The target was thiamine-phosphate synthase.

Target sequence: MQYDLYVVTDEGLSRGLTHPELARRAIAGSADVIQLRDKKCDCDYLLRCAMEMREDCNKAGVTFIVNDRLDVALQSQADGVHIGQSDMPLKFARRVAPKGFIIGVSAGTVEEALRAEHDGADYIGFGPVFPTGSKADAGPVCGLDLLREVRRRVSIPVVAIGGINAANAPEVLAAGADGLAVISAVVSQEDVTAAARNLKAIISQYRLSGRQ

Starting binder sequence: MSKKEKKKLRKESKKFVDMLDEMIEEVEEEIKEAKDAGDDSEEAEEYKEFLYLILHILDMIKLIFKLEVHEALK

All structures and effects described here came from comparing computed models of the complex, and none was measured.

The first candidate, Y52I/L67W, was predicted to be strongly deleterious relative to the starting design, which served as the reference. In the reference, Tyr52 on the binder's second helix lay against target Met88, Pro89 and Phe92, while Leu67, further along that helix, touched target Leu47. The candidate could not be placed reliably on the target. Either the loss of the aromatic ring at 52 or the added bulk at 67 could have been responsible.

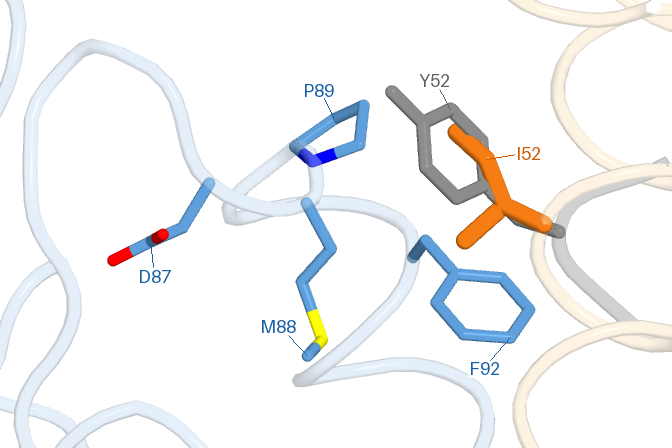
Y52I overlaid on the reference pose near target Met88, Pro89 and Phe92, with the old side chain in gray, the new one in orange and target residues in blue. Here and below, any dashes link polar atoms that lie close in one sampled model; a bond that most other predictions lack is treated as absent in the text.

Y52H alone was also predicted to be highly damaging, and it gave no dependable binding pose. Histidine kept a ring but was smaller and more polar than tyrosine. It was probably a poor cover for the nonpolar patch formed by the target's loop residues Met88 and Pro89 and its helical Phe92.

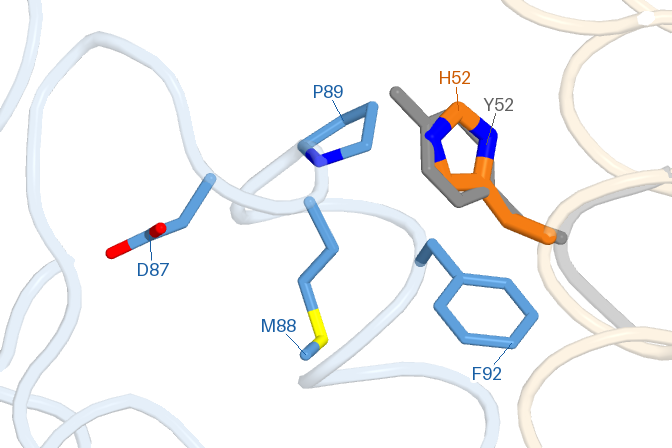
Y52H overlaid on the reference pose, beside target Met88, Pro89 and Phe92.

The change M60F was predicted to be deleterious. Binder Met60 had rested against target Asp71 and Gln75, whereas phenylalanine only grazed them, and the neighboring binder Asp59 lost its contact with target Asp71. A rigid, bulky ring appeared to fit this polar stretch of target helix less well than flexible methionine.

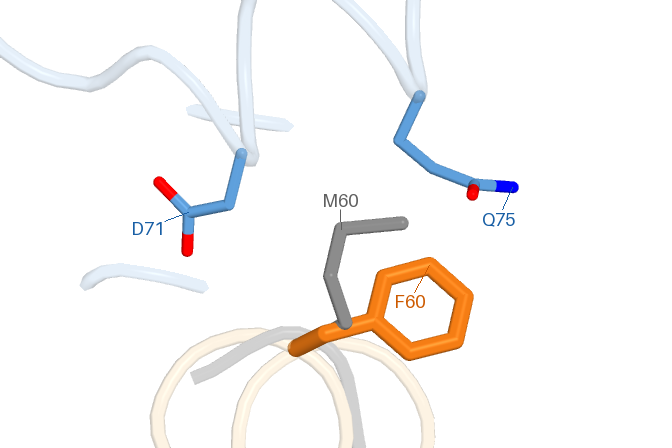
M60F with target Asp71 and Gln75.

At the same position, M60E was predicted to be severely damaging. No reliable pose was obtained. Glutamate would have brought another negative charge toward target Asp71, which already lay close to binder Asp59, so repulsion was a plausible cause.

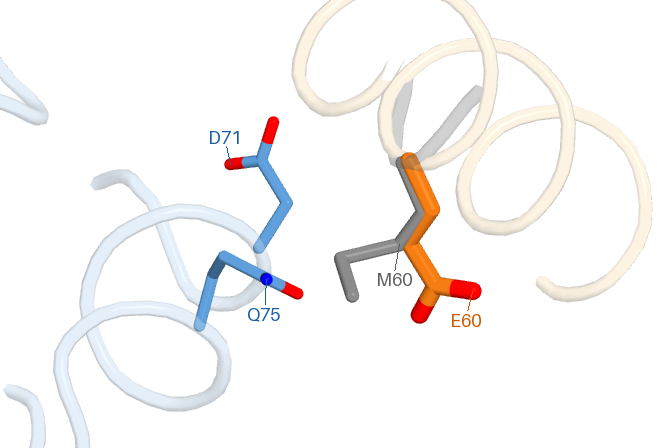
M60E overlaid on the reference pose, near target Asp71 and Gln75.

K62R preserved a positive charge and was predicted to be deleterious. Binder Lys62 had lain against target Cys43, but arginine made only marginal contact with it. The lysine may have been useful for the fit of its aliphatic stem, which the broader arginine did not reproduce.

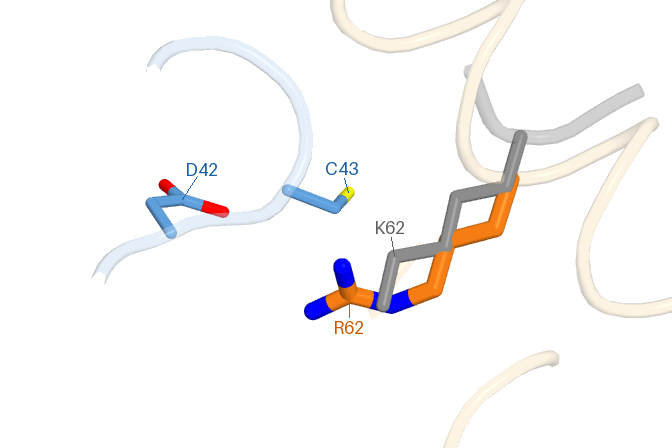
K62R beside target Asp42 and Cys43.

Removing the tyrosine hydroxyl with Y52F was predicted to be damaging, though less so than histidine at this position. Phenylalanine retained the contacts with target Met88, Pro89 and Phe92 and also reached target Asp87, so the contacts did not readily explain the decline. The comparison suggested that a large aromatic ring held the pose and that the hydroxyl contributed something further.

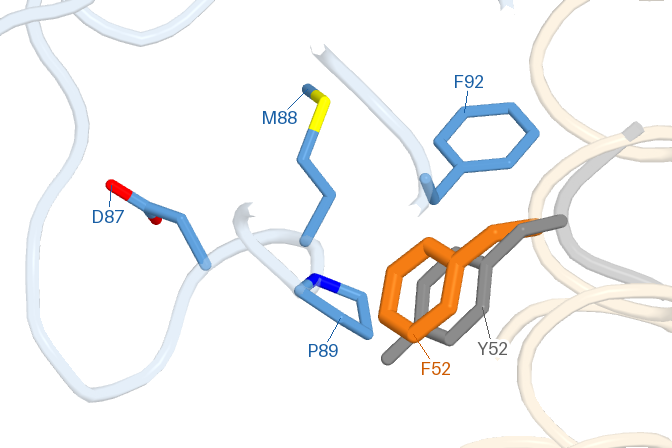
Y52F with target Asp87, Met88, Pro89 and Phe92.

For L67R, the predicted effect was deleterious. Arginine gave up the leucine's contact with target Leu47 and lay against target Met51 instead. Elsewhere, binder Lys66 gained a salt bridge to target Asp42, but binder Lys62 came away from target Cys43, and binder His70 from target Arg48. The new salt bridge apparently did not compensate for the lost packing, and a charged residue seemed ill suited to this nonpolar spot.

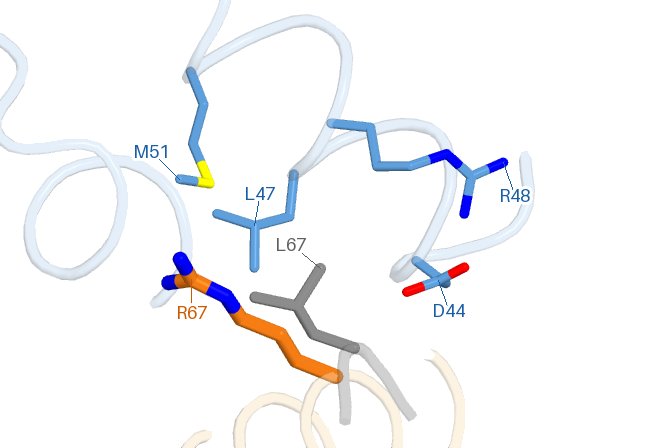
L67R among target Asp44, Leu47, Arg48 and Met51.

The candidate L63F was predicted to be strongly damaging. In the reference, binder Leu63 sat among target Cys43, Leu47, Asp71 and Val72, spanning two helical segments. With phenylalanine, the model found no convincing arrangement of the complex. Since both side chains were hydrophobic, the likely problem was a ring too large or too flat for the available space.

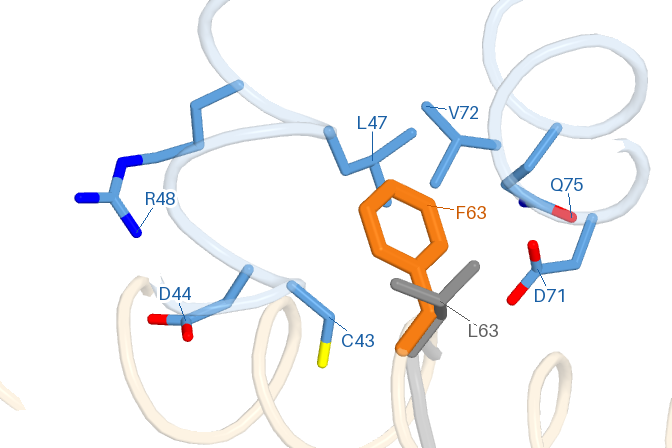
L63F overlaid on the reference pose, near target Cys43, Leu47, Asp71 and Val72.

Y52E was predicted to be highly deleterious, again leaving the binder's placement uncertain. It replaced the ring that covered target Met88, Pro89 and Phe92 with a carboxylate, which would be costly to bury against nonpolar groups. This agreed with the preference for a large aromatic residue inferred from the other changes at 52.

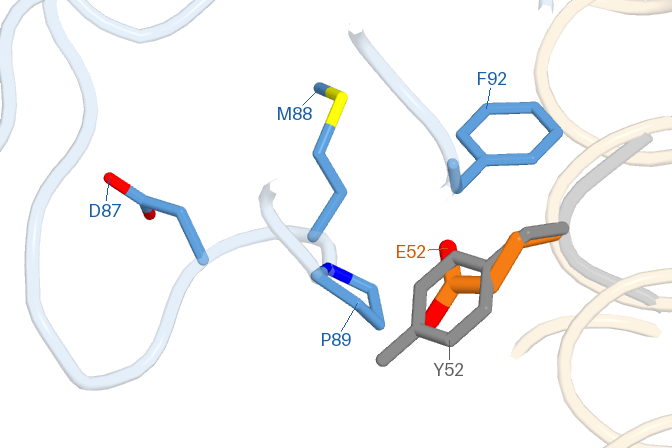
Y52E overlaid on the reference pose, next to target Met88, Pro89 and Phe92.

Together, E49K/D59E were predicted to be severely damaging, and no trustworthy pose emerged. Binder Glu49 had formed a salt bridge with target Arg95, so lysine would have turned an attraction into a repulsion. Binder Asp59 had touched the like-charged target Asp71, and glutamate kept that charge on a longer side chain. Neither change was tested alone, so their contributions remained unresolved.

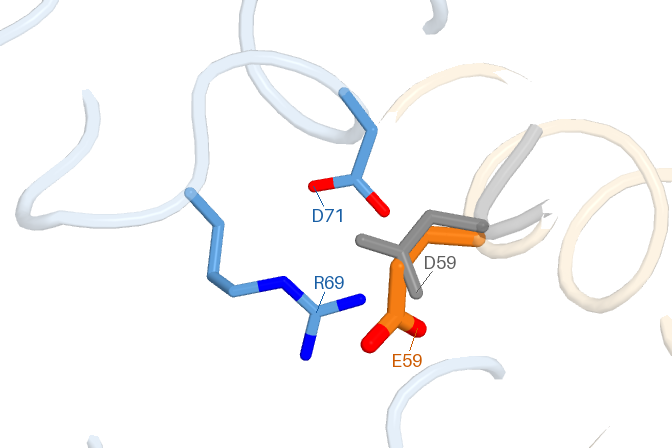
D59E overlaid on the reference pose, near target Arg69 and Asp71.

The pair L53R/M60Y was likewise predicted to be strongly deleterious. Arginine replaced a binder leucine that had contacted target Phe92, and tyrosine replaced the methionine facing target Asp71 and Gln75. The complex could not be modelled with confidence. The result was consistent with the earlier cost of a ring at 60, although the charge introduced at 53 could equally have mattered.

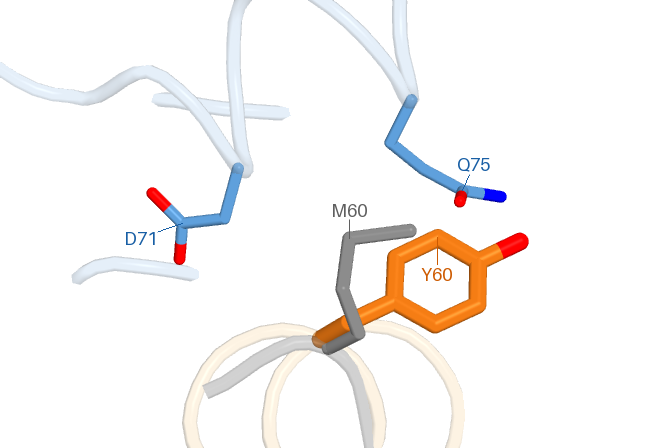
M60Y overlaid on the reference pose, beside target Asp71 and Gln75.

E49F was predicted to be beneficial, and this candidate became the reference. The binder gave up the salt bridge from Glu49 to target Arg95, while the new ring settled against both Arg95 and Phe92 of the target. Aromatic rings can pack well on the stem and flat guanidinium group of arginine. Extending the nonpolar contact around Phe92 was probably worth more than the ion pair it replaced.

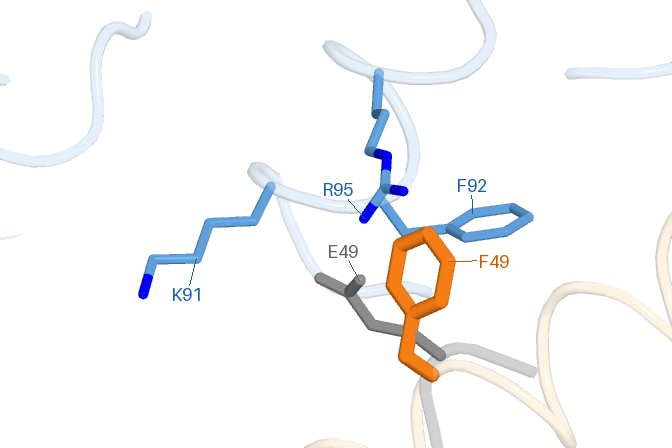
E49F with target Lys91, Phe92 and Arg95.

Added to that reference, M60T was predicted to be advantageous and was carried forward. Binder Met60, which by then contacted only target Asp71, gave way to a threonine that lay against target Gln75. Taken with the phenylalanine and glutamate results, this suggested that the polar site preferred a compact, uncharged side chain. No hydrogen bond from the threonine was identified to account for the gain.

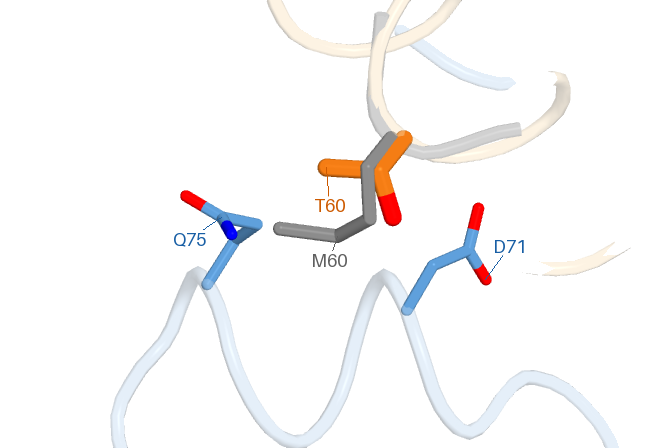
M60T beside target Asp71 and Gln75.

K66S was predicted to be tolerated, with essentially no net effect, and it was not retained. Binder Lys66 had contacted target Cys43 and Asp44 and formed a salt bridge with the latter, whereas serine scarcely reached either. That ion pair therefore seemed to contribute little, perhaps because water competed for both charges.

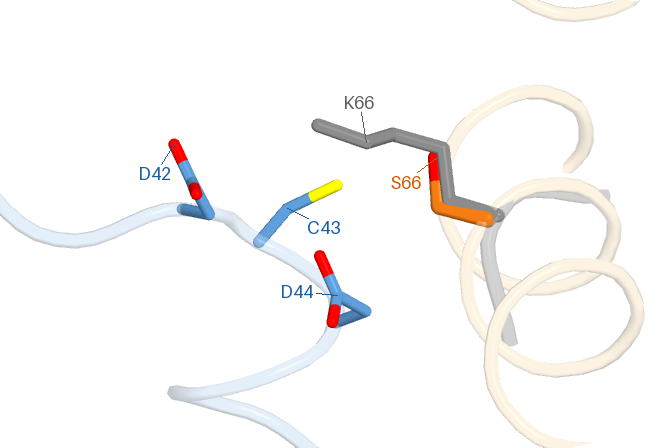
K66S near target Asp42, Cys43 and Asp44.

The combination H56L/H70W was predicted to be beneficial and became the new reference. Binder Leu56 kept the histidine's contacts with target Leu70, Asp71 and Phe92 and added target Val96, placing a hydrophobic side chain in a largely hydrophobic site. Binder Trp70 still lay against target Arg48 but lacked the hydrogen bond that His70 had made to it. Binder Leu53 also lost its contact with target Phe92. Better nonpolar burial at 56, a broader ring against the arginine, or both could have explained the gain, since the changes were not separated.

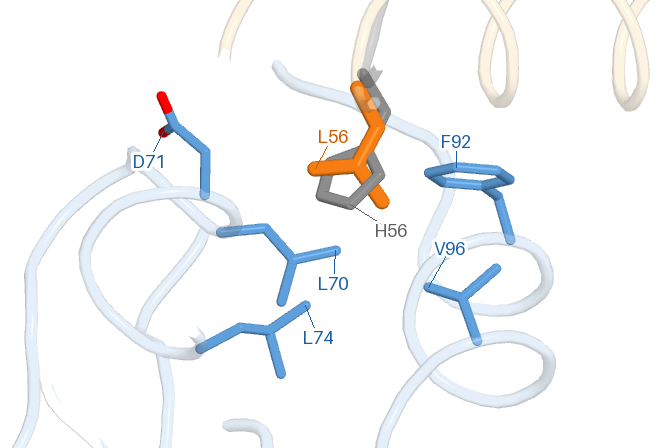
H56L among target Leu70, Asp71, Leu74, Phe92 and Val96.

The best design overall thus carried E49F/H56L/M60T/H70W. It was predicted to be strongly advantageous relative to the starting design, and its interface was modelled with confidence. In this model, binder Glu46 formed a salt bridge with target Arg95, the former partner of Glu49.

Final binder sequence: MSKKEKKKLRKESKKFVDMLDEMIEEVEEEIKEAKDAGDDSEEAEEYKFFLYLILLILDTIKLIFKLEVWEALK

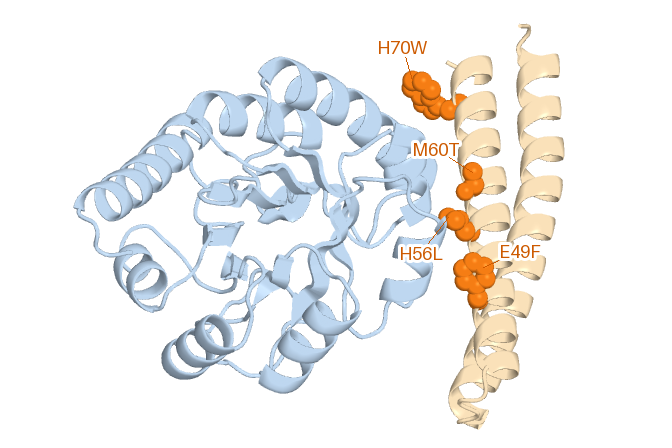
The whole final complex, with the target in pale blue, the binder in pale orange and the side chains that differ from the start as orange spheres.

Overall, the predictions favored a binder helix that covered the target's nonpolar patches with closely fitted side chains. Around target Phe92, they favored tyrosine at binder position 52, over Met88 and Pro89, and phenylalanine at 49, against Arg95 and Val96. Around target Leu47, they favored keeping leucine at binder positions 63 and 67, with lysine at 62 against target Cys43. Between these patches, a small, uncharged threonine at 60 suited target Gln75. Leucine at 56 and tryptophan at 70 were supported only as a pair, while the salt bridges from binder positions 49 and 66 appeared dispensable. The predictions argued against replacing binder Tyr52, even with phenylalanine, and against a bulky ring at 60 or 63, an acidic residue at 60 near target Asp71, or arginine at 62 or 67.